# Side-chain swaps in an antibody Fv against a DUF2793 protein

The target was a DUF2793 domain-containing protein from Phenylobacterium, possibly a single domain of it: MAASTTVFATGSALGVKLGATATSTPAFAALTRFFGNDGHDYLYVKAHGTISSTGTCIIGAAGSASTDSGSAGWTANVPSGAVANQYFFVKRTTLA

The starting antibody Fv was: VH: DVQLQESGPGLVKPSQSLSLTCTVTGYSITSFAYWNWIRQFPGNELEWMGYINHRGIIYYNPSLKSRISITRDTSKNQFFLQLNPVTTEDTATYYCARDNEENTLLEYWGQGTLVTVSA VL: DIKMTQSPSLMSASPGEKVTMTCSASSSLAPKYWYQQKPRSSPKPWIYLTTNLVSGVPARFSGSGSGTSYSLTISSMEAEDAATYYCQQYYNNQYTFGAGTKLEIK

Modelled complex:
């Protein structure tokens, strides 16, 4: 009798710092979703260009983030910002 | 598949305006991508001129900022280059190019169009 | 402002020789991209993010580097590899190209 593979829910991980400095080596897959203890949800994304530390972002289907001047609903949460091809967190502007 | 095609006049007089069109097929210019103009001088040097992204946000090469305008028409799936005024030093092959969402590679290029600026 | 220098500007190699060309940047640590261009053609994507080969690029090509110094290497030159190679980076919303290295077959 083969053991079944158990699928766990994603998007919640205790102890993950959701405001880490951007890195070129990803710690998670792009579009991994997290729930913060501040009541906001977060996405892990890849910068497509220069991102300011709290800039508004639009997120592409592959998890790429670009600066947006509109009301996309996501804001960067990344100390010192990010440059292209770095990974960082975006925060949903409203509570989850 | 994705194709880009430059079009416009091949000959422009000094002090006038250079205007080019990039026609995109197989991909919407409002889908996630950056839409670039790049030129290559007769000595083969490449110069990035600027881009307009899928949200209409524009960045220019600072060396061209006083003379360049990039615009788009999303209903025709086209984006445009205007350089005004031009000199003979603007003689070059002009390319449009789209980047890759995941890694910013300039993945798709048009065939290029030669623009000669001469009296 | 980023200045990129490619070296040498012109080189020749015989079939089977190892070829290495370099690209250096004055101040940026951004990943490097490489393009191959043959006469009367647009540049073709070749290497992205310093080390990754674009699909269809022969395995004899490799990219490497860190800091301010980057290279493209051909392990064994073939006649079809004769072309001009441009390095490029994308930083602070600007694309910057090197002046190119023209590679000729002996």
């Amino acid at each position: 009798m083969a053991a079944s593979t158990t699928v766990f829910a994603t998007g919640s991980a205790l102890g993950v710092k959701l405001g880490a400095t951007a890195t070129s080596t990803p710690a998670f897959a792009a579009l991994t979703r997290f729930f913060g203890n501040d009541g906001h949800d977060y996405l892990y994304v890849k910068a497509h260009g220069t991102i300011s530390s709290t800039g508004t972002c639009i997120i592409g289907a592959a998890g790429s983030a670009s600066t947006d001047s509109g009301s996309a609903g996501w804001t960067a949460n990344v100390p010192s910002g990010a440059v292209a091809n770095q990974y960082f967190f975006v925060k949903r502007t409203t509570l989850a | 598949d994705v194709q880009l095609q430059e079009s416009g006049p091949g000959l422009v007089k000094p002090s006038q305006s250079l205007s080019l069109t990039c026609t995109v097929t197989g991909y919407s210019i409002t889908s996630f991508a950056y839409w670039n103009w790049i030129r290559q001088f007769p000595g083969n040097e490449l110069e990035w001129m600027g881009y307009i992204n899928h949200r209409g946000i524009i960045y220019y090469n600072p060396s061209l900022k006083s003379r360049i305008s990039i615009t788009r028409d999303t209903s025709k799936n086209q984006f445009f280059l205007q350089l005004n005024p031009v000199t003979t030093e603007d003689t070059a092959t002009y390319y449009c190019a789209r980047d890759n969402e995941e890694n910013t590679l300039l993945e798709y290029w048009g065939q290029g169009t030669l623009v000669t600026v001469s009296a | 402002d980023i200045k990129m220098t490619q070296s040498p500007s012109l080189m020749s190699a015989s079939p089977g020789e190892k070829v290495t060309m370099t690209c250096s940047a004055s101040s940026s640590l951004a990943p490097k991209y490489w393009y191959q261009q043959k006469p009367r053609s647009s540049p073709k994507p070749w290497i992205y993010l310093t080390t990754n080969l674009v699909s269809g690029v022969p395995a004899r090509f490799s990219g490497s580097g860190s800091g301010t110094s980057y290279s493209l290497t051909i392990s064994s030159m073939e006649a079809e590899d004769a072309a001009t190679y441009y390095c490029q980076q994308y930083y602070n919303n600007q694309y910057t190209f090197g002046a190119g290295t023209k590679l000729e077959i002996k």

Numbering ran sequentially along each chain, without an antibody numbering scheme. The target site combined strand residues (Lys46, Ala47, Ile58 to Gly60, Ser64 to Thr67, Asn85 and Gln86) with loop residues (Ser24, His48 to Thr50, Ala61, Ala62, Asp68, Ser69, Val83 and Ala84). Many of these were small, leaving backbone within reach of a binder.

All structures and outcomes here were computed, and none was measured. Each trial was compared with the reference, the best design up to that point.

## The surface around target His48 and Asn85

Trial 1 swapped light-chain Tyr33 to Phe and light-chain Leu49 to Phe. The pair was predicted to be harmless but no improvement, and the starting design remained the reference. Tyr33 had only grazed target Asn85, and Phe33 had no steady contact. Phe49 lay against Asn85 just as the leucine had. Light-chain Tyr90 gained a hydrogen bond to the target His48 backbone, without evident benefit.

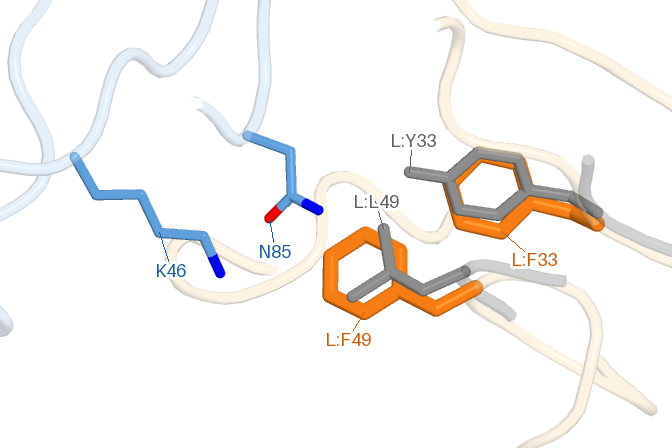
Light-chain Leu49 to Phe and Tyr33 to Phe near target Lys46 and Asn85, with old side chains in gray, new ones in orange and target residues in blue. These views use one predicted model apiece and draw its polar contacts as dashes; a bond that most other predictions lack is treated as absent in the text.

Trial 2 combined heavy-chain Thr104 to Gln with light-chain Thr50 to Ala. It came out ahead in the prediction, and both swaps entered the reference. In CDR-H3, Thr104 had simply rested on target His48. The longer glutamine kept that packing and added hydrogen bonds to the His48 backbone and target Asn85. Heavy-chain Tyr34 also gained a hydrogen bond to target Ser66, heavy-chain Asn53 gained one to the target Thr67 backbone, and heavy-chain Ile57 met target Ser69. Light-chain position 50 had no steady contact in either form, so glutamine was the likelier cause, though the swaps were not tested separately.

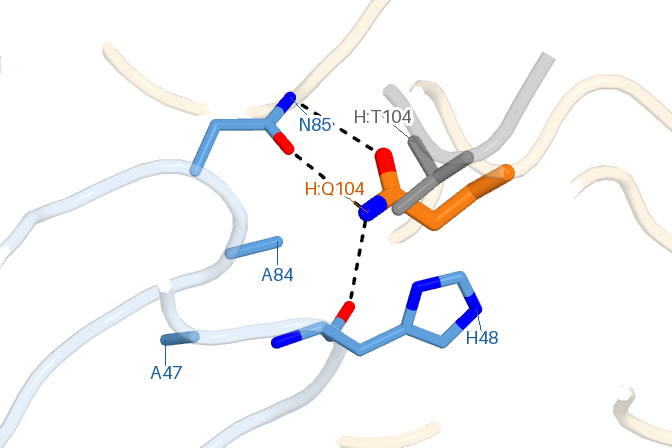
Heavy-chain Thr104 to Gln, with target Ala47, His48, Ala84 and Asn85.

## CDR-H2 beside target Ile58

In trial 3, heavy-chain His54 to Tyr was predicted to bind worse and was dropped. Both rings leaned on target Ile58, but with tyrosine the neighbours lost contacts. Heavy-chain Phe32 left target Ser66, heavy-chain Ile57 left target Asp68, and heavy-chain Asn53 lost its bond to the target Thr67 backbone. The larger ring may have displaced the surrounding loops.

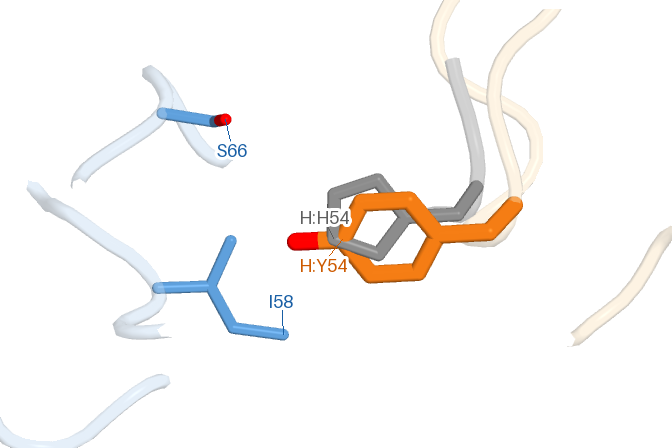
Heavy-chain His54 to Tyr beside target Ile58 and Ser66.

In trial 4, heavy-chain His54 to Pro was predicted to bind better and became the reference. Proline gave up the packing on target Ile58 and only brushed Ser66, while heavy-chain Phe32 spread onto target Ile59 and Ala65. Together with the tyrosine result, this suggested that a compact residue here let Phe32 settle more fully. Proline's restriction of the backbone may also have contributed.

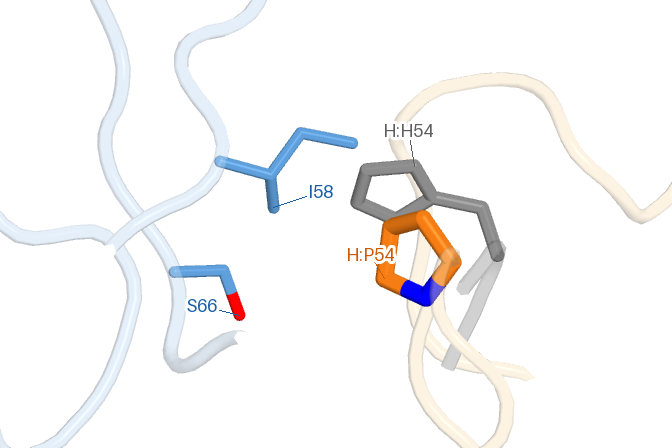
Heavy-chain His54 to Pro beside target Ile58 and Ser66.

## CDR-L3 over target Gly49 and Ala84

Light-chain Tyr90 to Glu, trial 5, was inferior by the score, so tyrosine stayed. Its ring had covered target Gly49 and Ala84, whereas glutamate made only glancing contact with them and with target Thr50. Heavy-chain contacts were also rearranged, with both gains and losses of bonds to the target backbone. Glycine and alanine offer no countercharge to a carboxylate, and the patch probably suited a broad ring better.

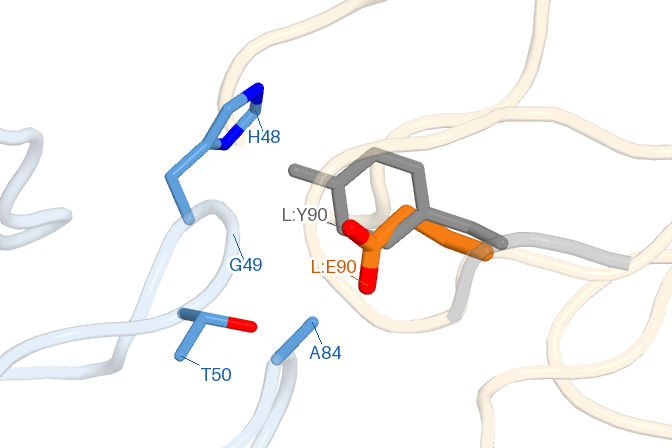
Light-chain Tyr90 to Glu, with target His48, Gly49, Thr50 and Ala84.

## CDR-H2 facing target Asp68 and Ser69

Trial 6 swapped heavy-chain Arg55 to Gly, which was predicted to be helpful and was carried forward. Arginine had lain against target Ile58 and Asp68 and formed a salt bridge with the latter. Glycine hardly reached either, and heavy-chain Ile57 lost its packing on target Thr67 and Ser69. These losses did not explain the gain. Possibly the salt bridge repaid less than it cost to fit and desolvate the arginine, or glycine relieved backbone strain.

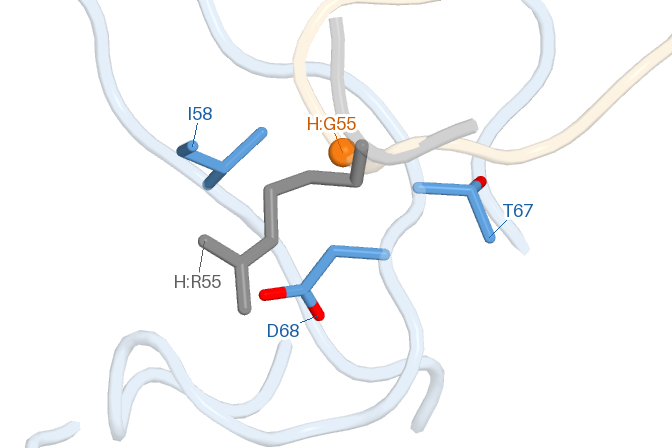
Heavy-chain Arg55 to Gly near target Ile58, Thr67 and Asp68.

Trial 7, heavy-chain Gly55 to His, came out far behind in the prediction and was discarded. Where glycine had barely met the target, histidine packed against Asp68 and Ser69 and hydrogen-bonded to Ser69 and Ser71. Richer contacts again went with the poorer result, which suggested that space or backbone freedom mattered more at this position.

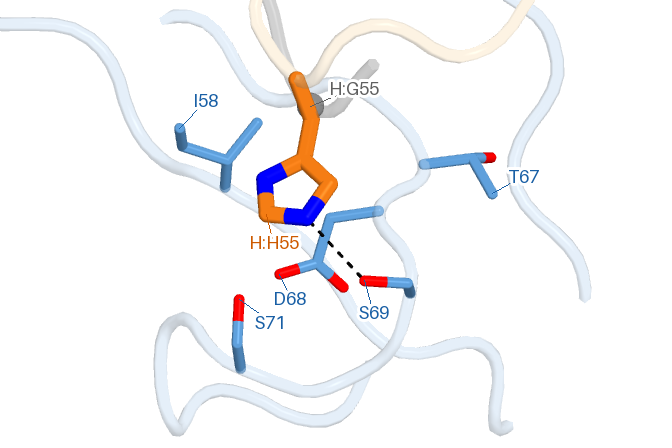
Heavy-chain Gly55 to His near target Asp68, Ser69 and Ser71.

## CDR-H3 and CDR-L3 along target His48 to Thr50

Heavy-chain Gln104 to Leu, in trial 8, was about level by the score, and the reference kept glutamine. Leucine retained the packing on target His48 but could not make glutamine's hydrogen bonds to His48 and Asn85. Those bonds therefore seemed replaceable by a nonpolar side chain of similar size, perhaps because an amide must give up bonds to water before making new ones.

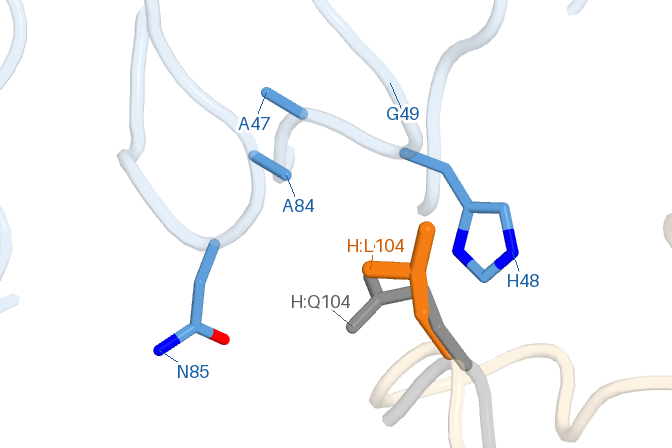
Heavy-chain Gln104 to Leu, with target His48, Gly49 and Asn85.

Trial 9 changed heavy-chain Gln104 to Tyr, a swap predicted to be harmful and not retained. Tyrosine still lay on target His48 and bonded to the backbone of Ala47 and His48, but no longer to Asn85. Despite some gains elsewhere, the heavy-chain Glu102 backbone lost its bond to target Lys46, and light-chain Pro31 and Tyr90 came off target Ala84 and Gly49, respectively. The ring may have been too bulky for its neighbours to stay seated.

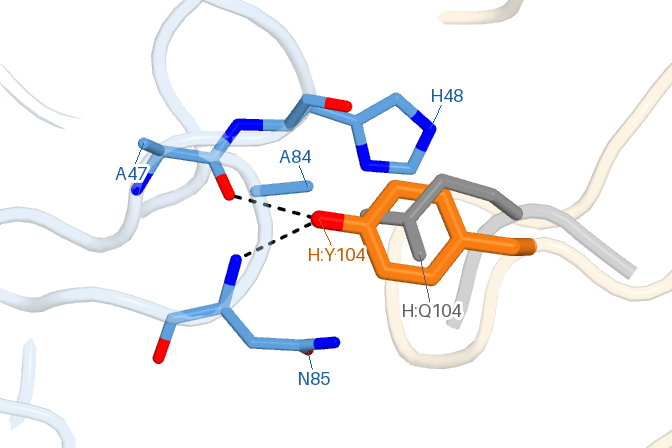
Heavy-chain Gln104 to Tyr, with target Ala47, His48, Ala84 and Asn85.

In trial 10, light-chain Asn92 to Ser left the prediction essentially unchanged, and the reference stood. Both side chains merely skimmed target Thr50, so there was apparently little to gain or lose.

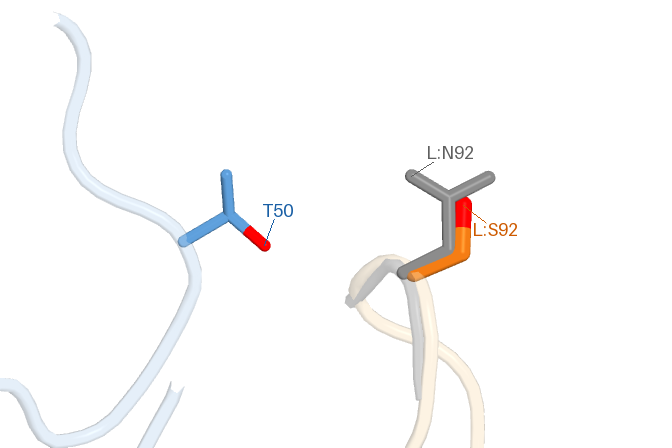
Light-chain Asn92 to Ser next to target Thr50.

With heavy-chain Gln104 to Gly, trial 11 was predicted to bind worse and was set aside. The packing and hydrogen bonds vanished, leaving only a faint touch on target His48. Across the variants at this position, a medium-sized side chain that covered His48 without crowding seemed the best fit.

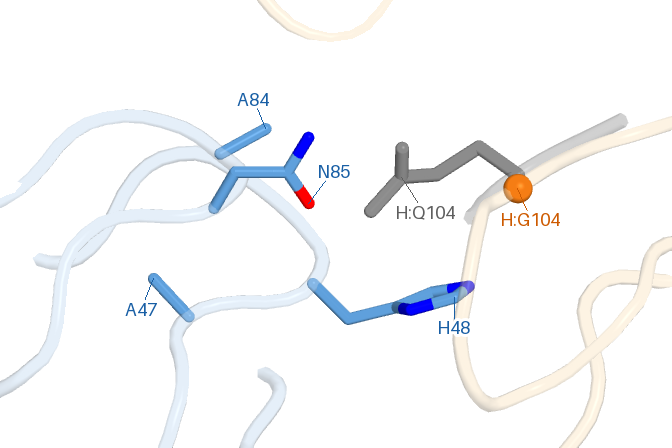
Heavy-chain Gln104 to Gly, with target Ala47, His48, Ala84 and Asn85.

## Target Ile58 to Ser69 and the adjoining surface

Trial 12 paired heavy-chain Gly55 to Phe with light-chain Tyr90 to Ala. It was far inferior by the score, and neither swap was kept. Phenylalanine pressed on target Ile58, Asp68 and Ser69, which glycine had only brushed. Alanine lost the tyrosine's hold on target Gly49 and Ala84, and heavy-chain Gln104 lost its bond to target Asn85. Earlier trials made both swaps plausible causes, but their shares could not be separated.

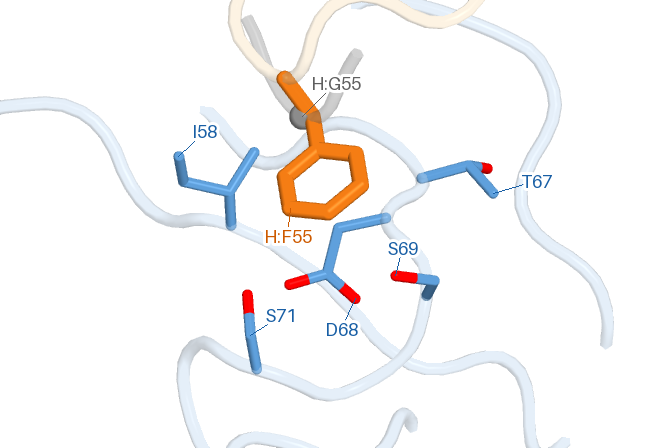
Heavy-chain Gly55 to Phe near target Ile58, Asp68 and Ser69.

Trial 13 swapped heavy-chain Asn53 to Ser and heavy-chain Glu101 to Val. The design was predicted to bind far worse, leaving the reference in place. The shorter serine lost asparagine's hydrogen bond to the target Thr67 backbone. Valine kept a bond from its own backbone to target Ser64, but lost the one to target His48 and the packing on Ser64. New bonds between heavy-chain Gly55 and target Ser69 evidently did not compensate. Either swap, or both, could have been responsible.

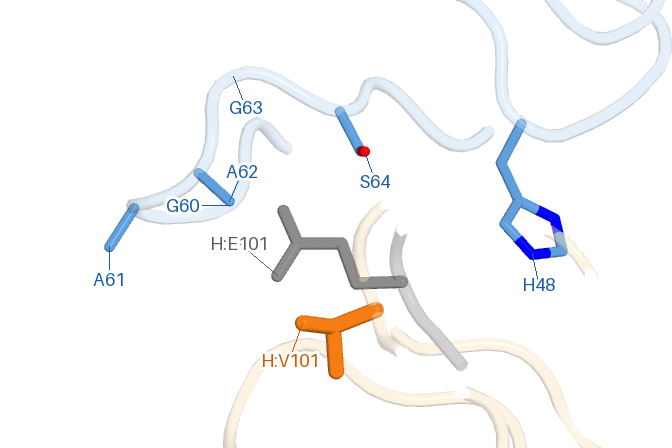
Heavy-chain Glu101 to Val, with target His48 and Gly60 to Ser64.

Heavy-chain Tyr34 to Asn and heavy-chain Ile57 to Val made up trial 14, which came out about even in the prediction and was not adopted. Asparagine gave up tyrosine's packing on target His48 and its bonds to target Ser66 and the Gly49 backbone. Valine touched target Thr67 and Ser69 as well as Asp68, which isoleucine had already met. Hydrogen bonds elsewhere were both gained and lost. The swaps may have offset each other, or each may have mattered little.

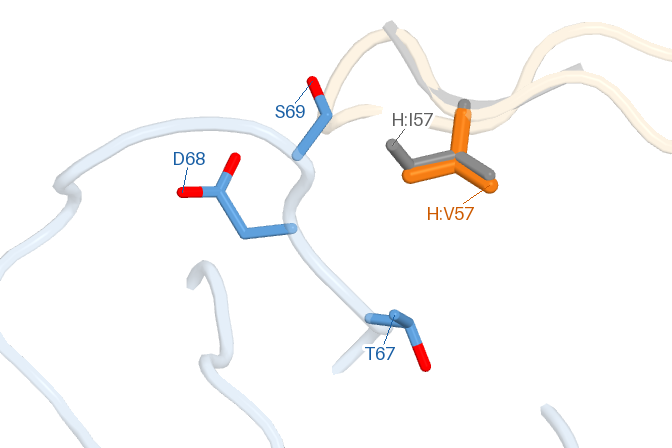
Heavy-chain Ile57 to Val beside target Thr67, Asp68 and Ser69.

In trial 15, heavy-chain Phe32 to Pro was predicted to be very harmful and was rejected. This CDR-H1 ring had spanned target His48, Ile58 to Gly60 and Ser64 to Ser66. Proline reached only Gly60, and light-chain Pro31 also lost target Ala84. Strands rich in small residues can offer a flat bed for an aromatic ring, and uncovering it probably explained the drop, although proline may also have distorted the loop.

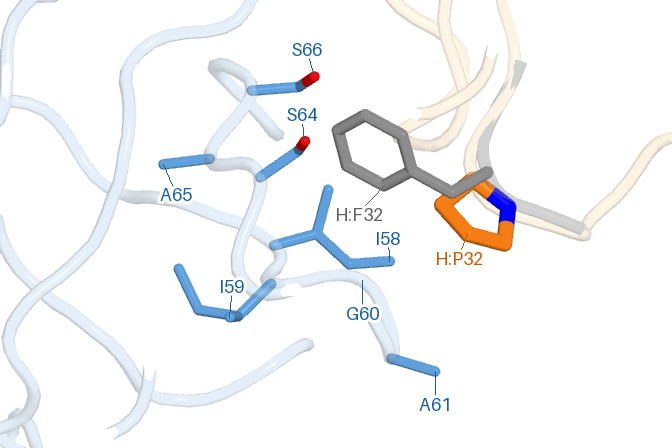
Heavy-chain Phe32 to Pro, with target Ile58 to Ala61 and Ser64 to Ser66.

Trial 16 joined heavy-chain Asn53 to Leu with heavy-chain Asp99 to Glu. It came out behind in the prediction, and the reference held. Leucine rested on target Thr67 but could not bond to its backbone as asparagine had. Glu99 kept aspartate's hydrogen bond to target His48 and added packing, while the heavy-chain Glu101 backbone lost its bond to target Ser64. The missing Thr67 bond echoed trial 13, but neither trial isolated it.

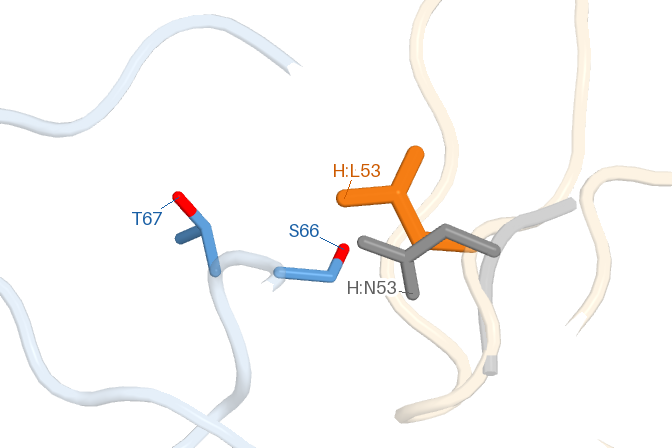
Heavy-chain Asn53 to Leu beside target Ser66 and Thr67.

## The whole interface

The best design overall was the reference established in trial 6: VH: DVQLQESGPGLVKPSQSLSLTCTVTGYSITSFAYWNWIRQFPGNELEWMGYINPGGIIYYNPSLKSRISITRDTSKNQFFLQLNPVTTEDTATYYCARDNEENQLLEYWGQGTLVTVSA VL: DIKMTQSPSLMSASPGEKVTMTCSASSSLAPKYWYQQKPRSSPKPWIYLATNLVSGVPARFSGSGSGTSYSLTISSMEAEDAATYYCQQYYNNQYTFGAGTKLEIK

It carried heavy-chain His54 to Pro, Arg55 to Gly and Thr104 to Gln, plus light-chain Thr50 to Ala. It was predicted to bind far better than the start, and its interface was modelled with confidence.

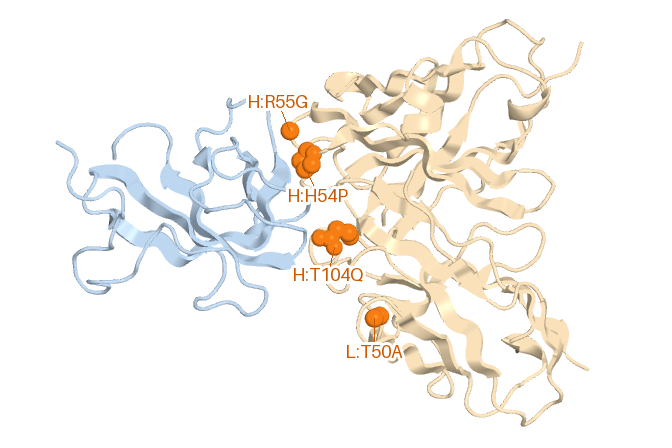
The final complex, with the target in pale blue, the binder in pale orange and side chains that differ from the start as orange spheres.

The predictions favored aromatic rings over the target's small residues: heavy-chain Phe32 across the strands around target Gly60 and Ser64, and light-chain Tyr90 on target Gly49 and Ala84. Against target His48, they favored a medium-sized side chain at heavy-chain position 104, with Gln and Leu about equal. In CDR-H2 they preferred compact Pro54 and Gly55, even at the cost of a salt bridge.

Heavy-chain Asn53, Asp99 and Glu101 supplied hydrogen bonds that seemed worth keeping, though the evidence came only from paired swaps. Heavy-chain Glu102 and light-chain Asn93 also bonded to the target but were never varied. Light-chain position 92 tolerated its swap, as did light-chain 33 with 49 and heavy-chain 34 with 57.

The changes to avoid, by these predictions, were removing the ring at heavy-chain 32 or light-chain 90, adding bulk at heavy-chain 54 or 55, and making heavy-chain 104 as small as glycine or as large as tyrosine.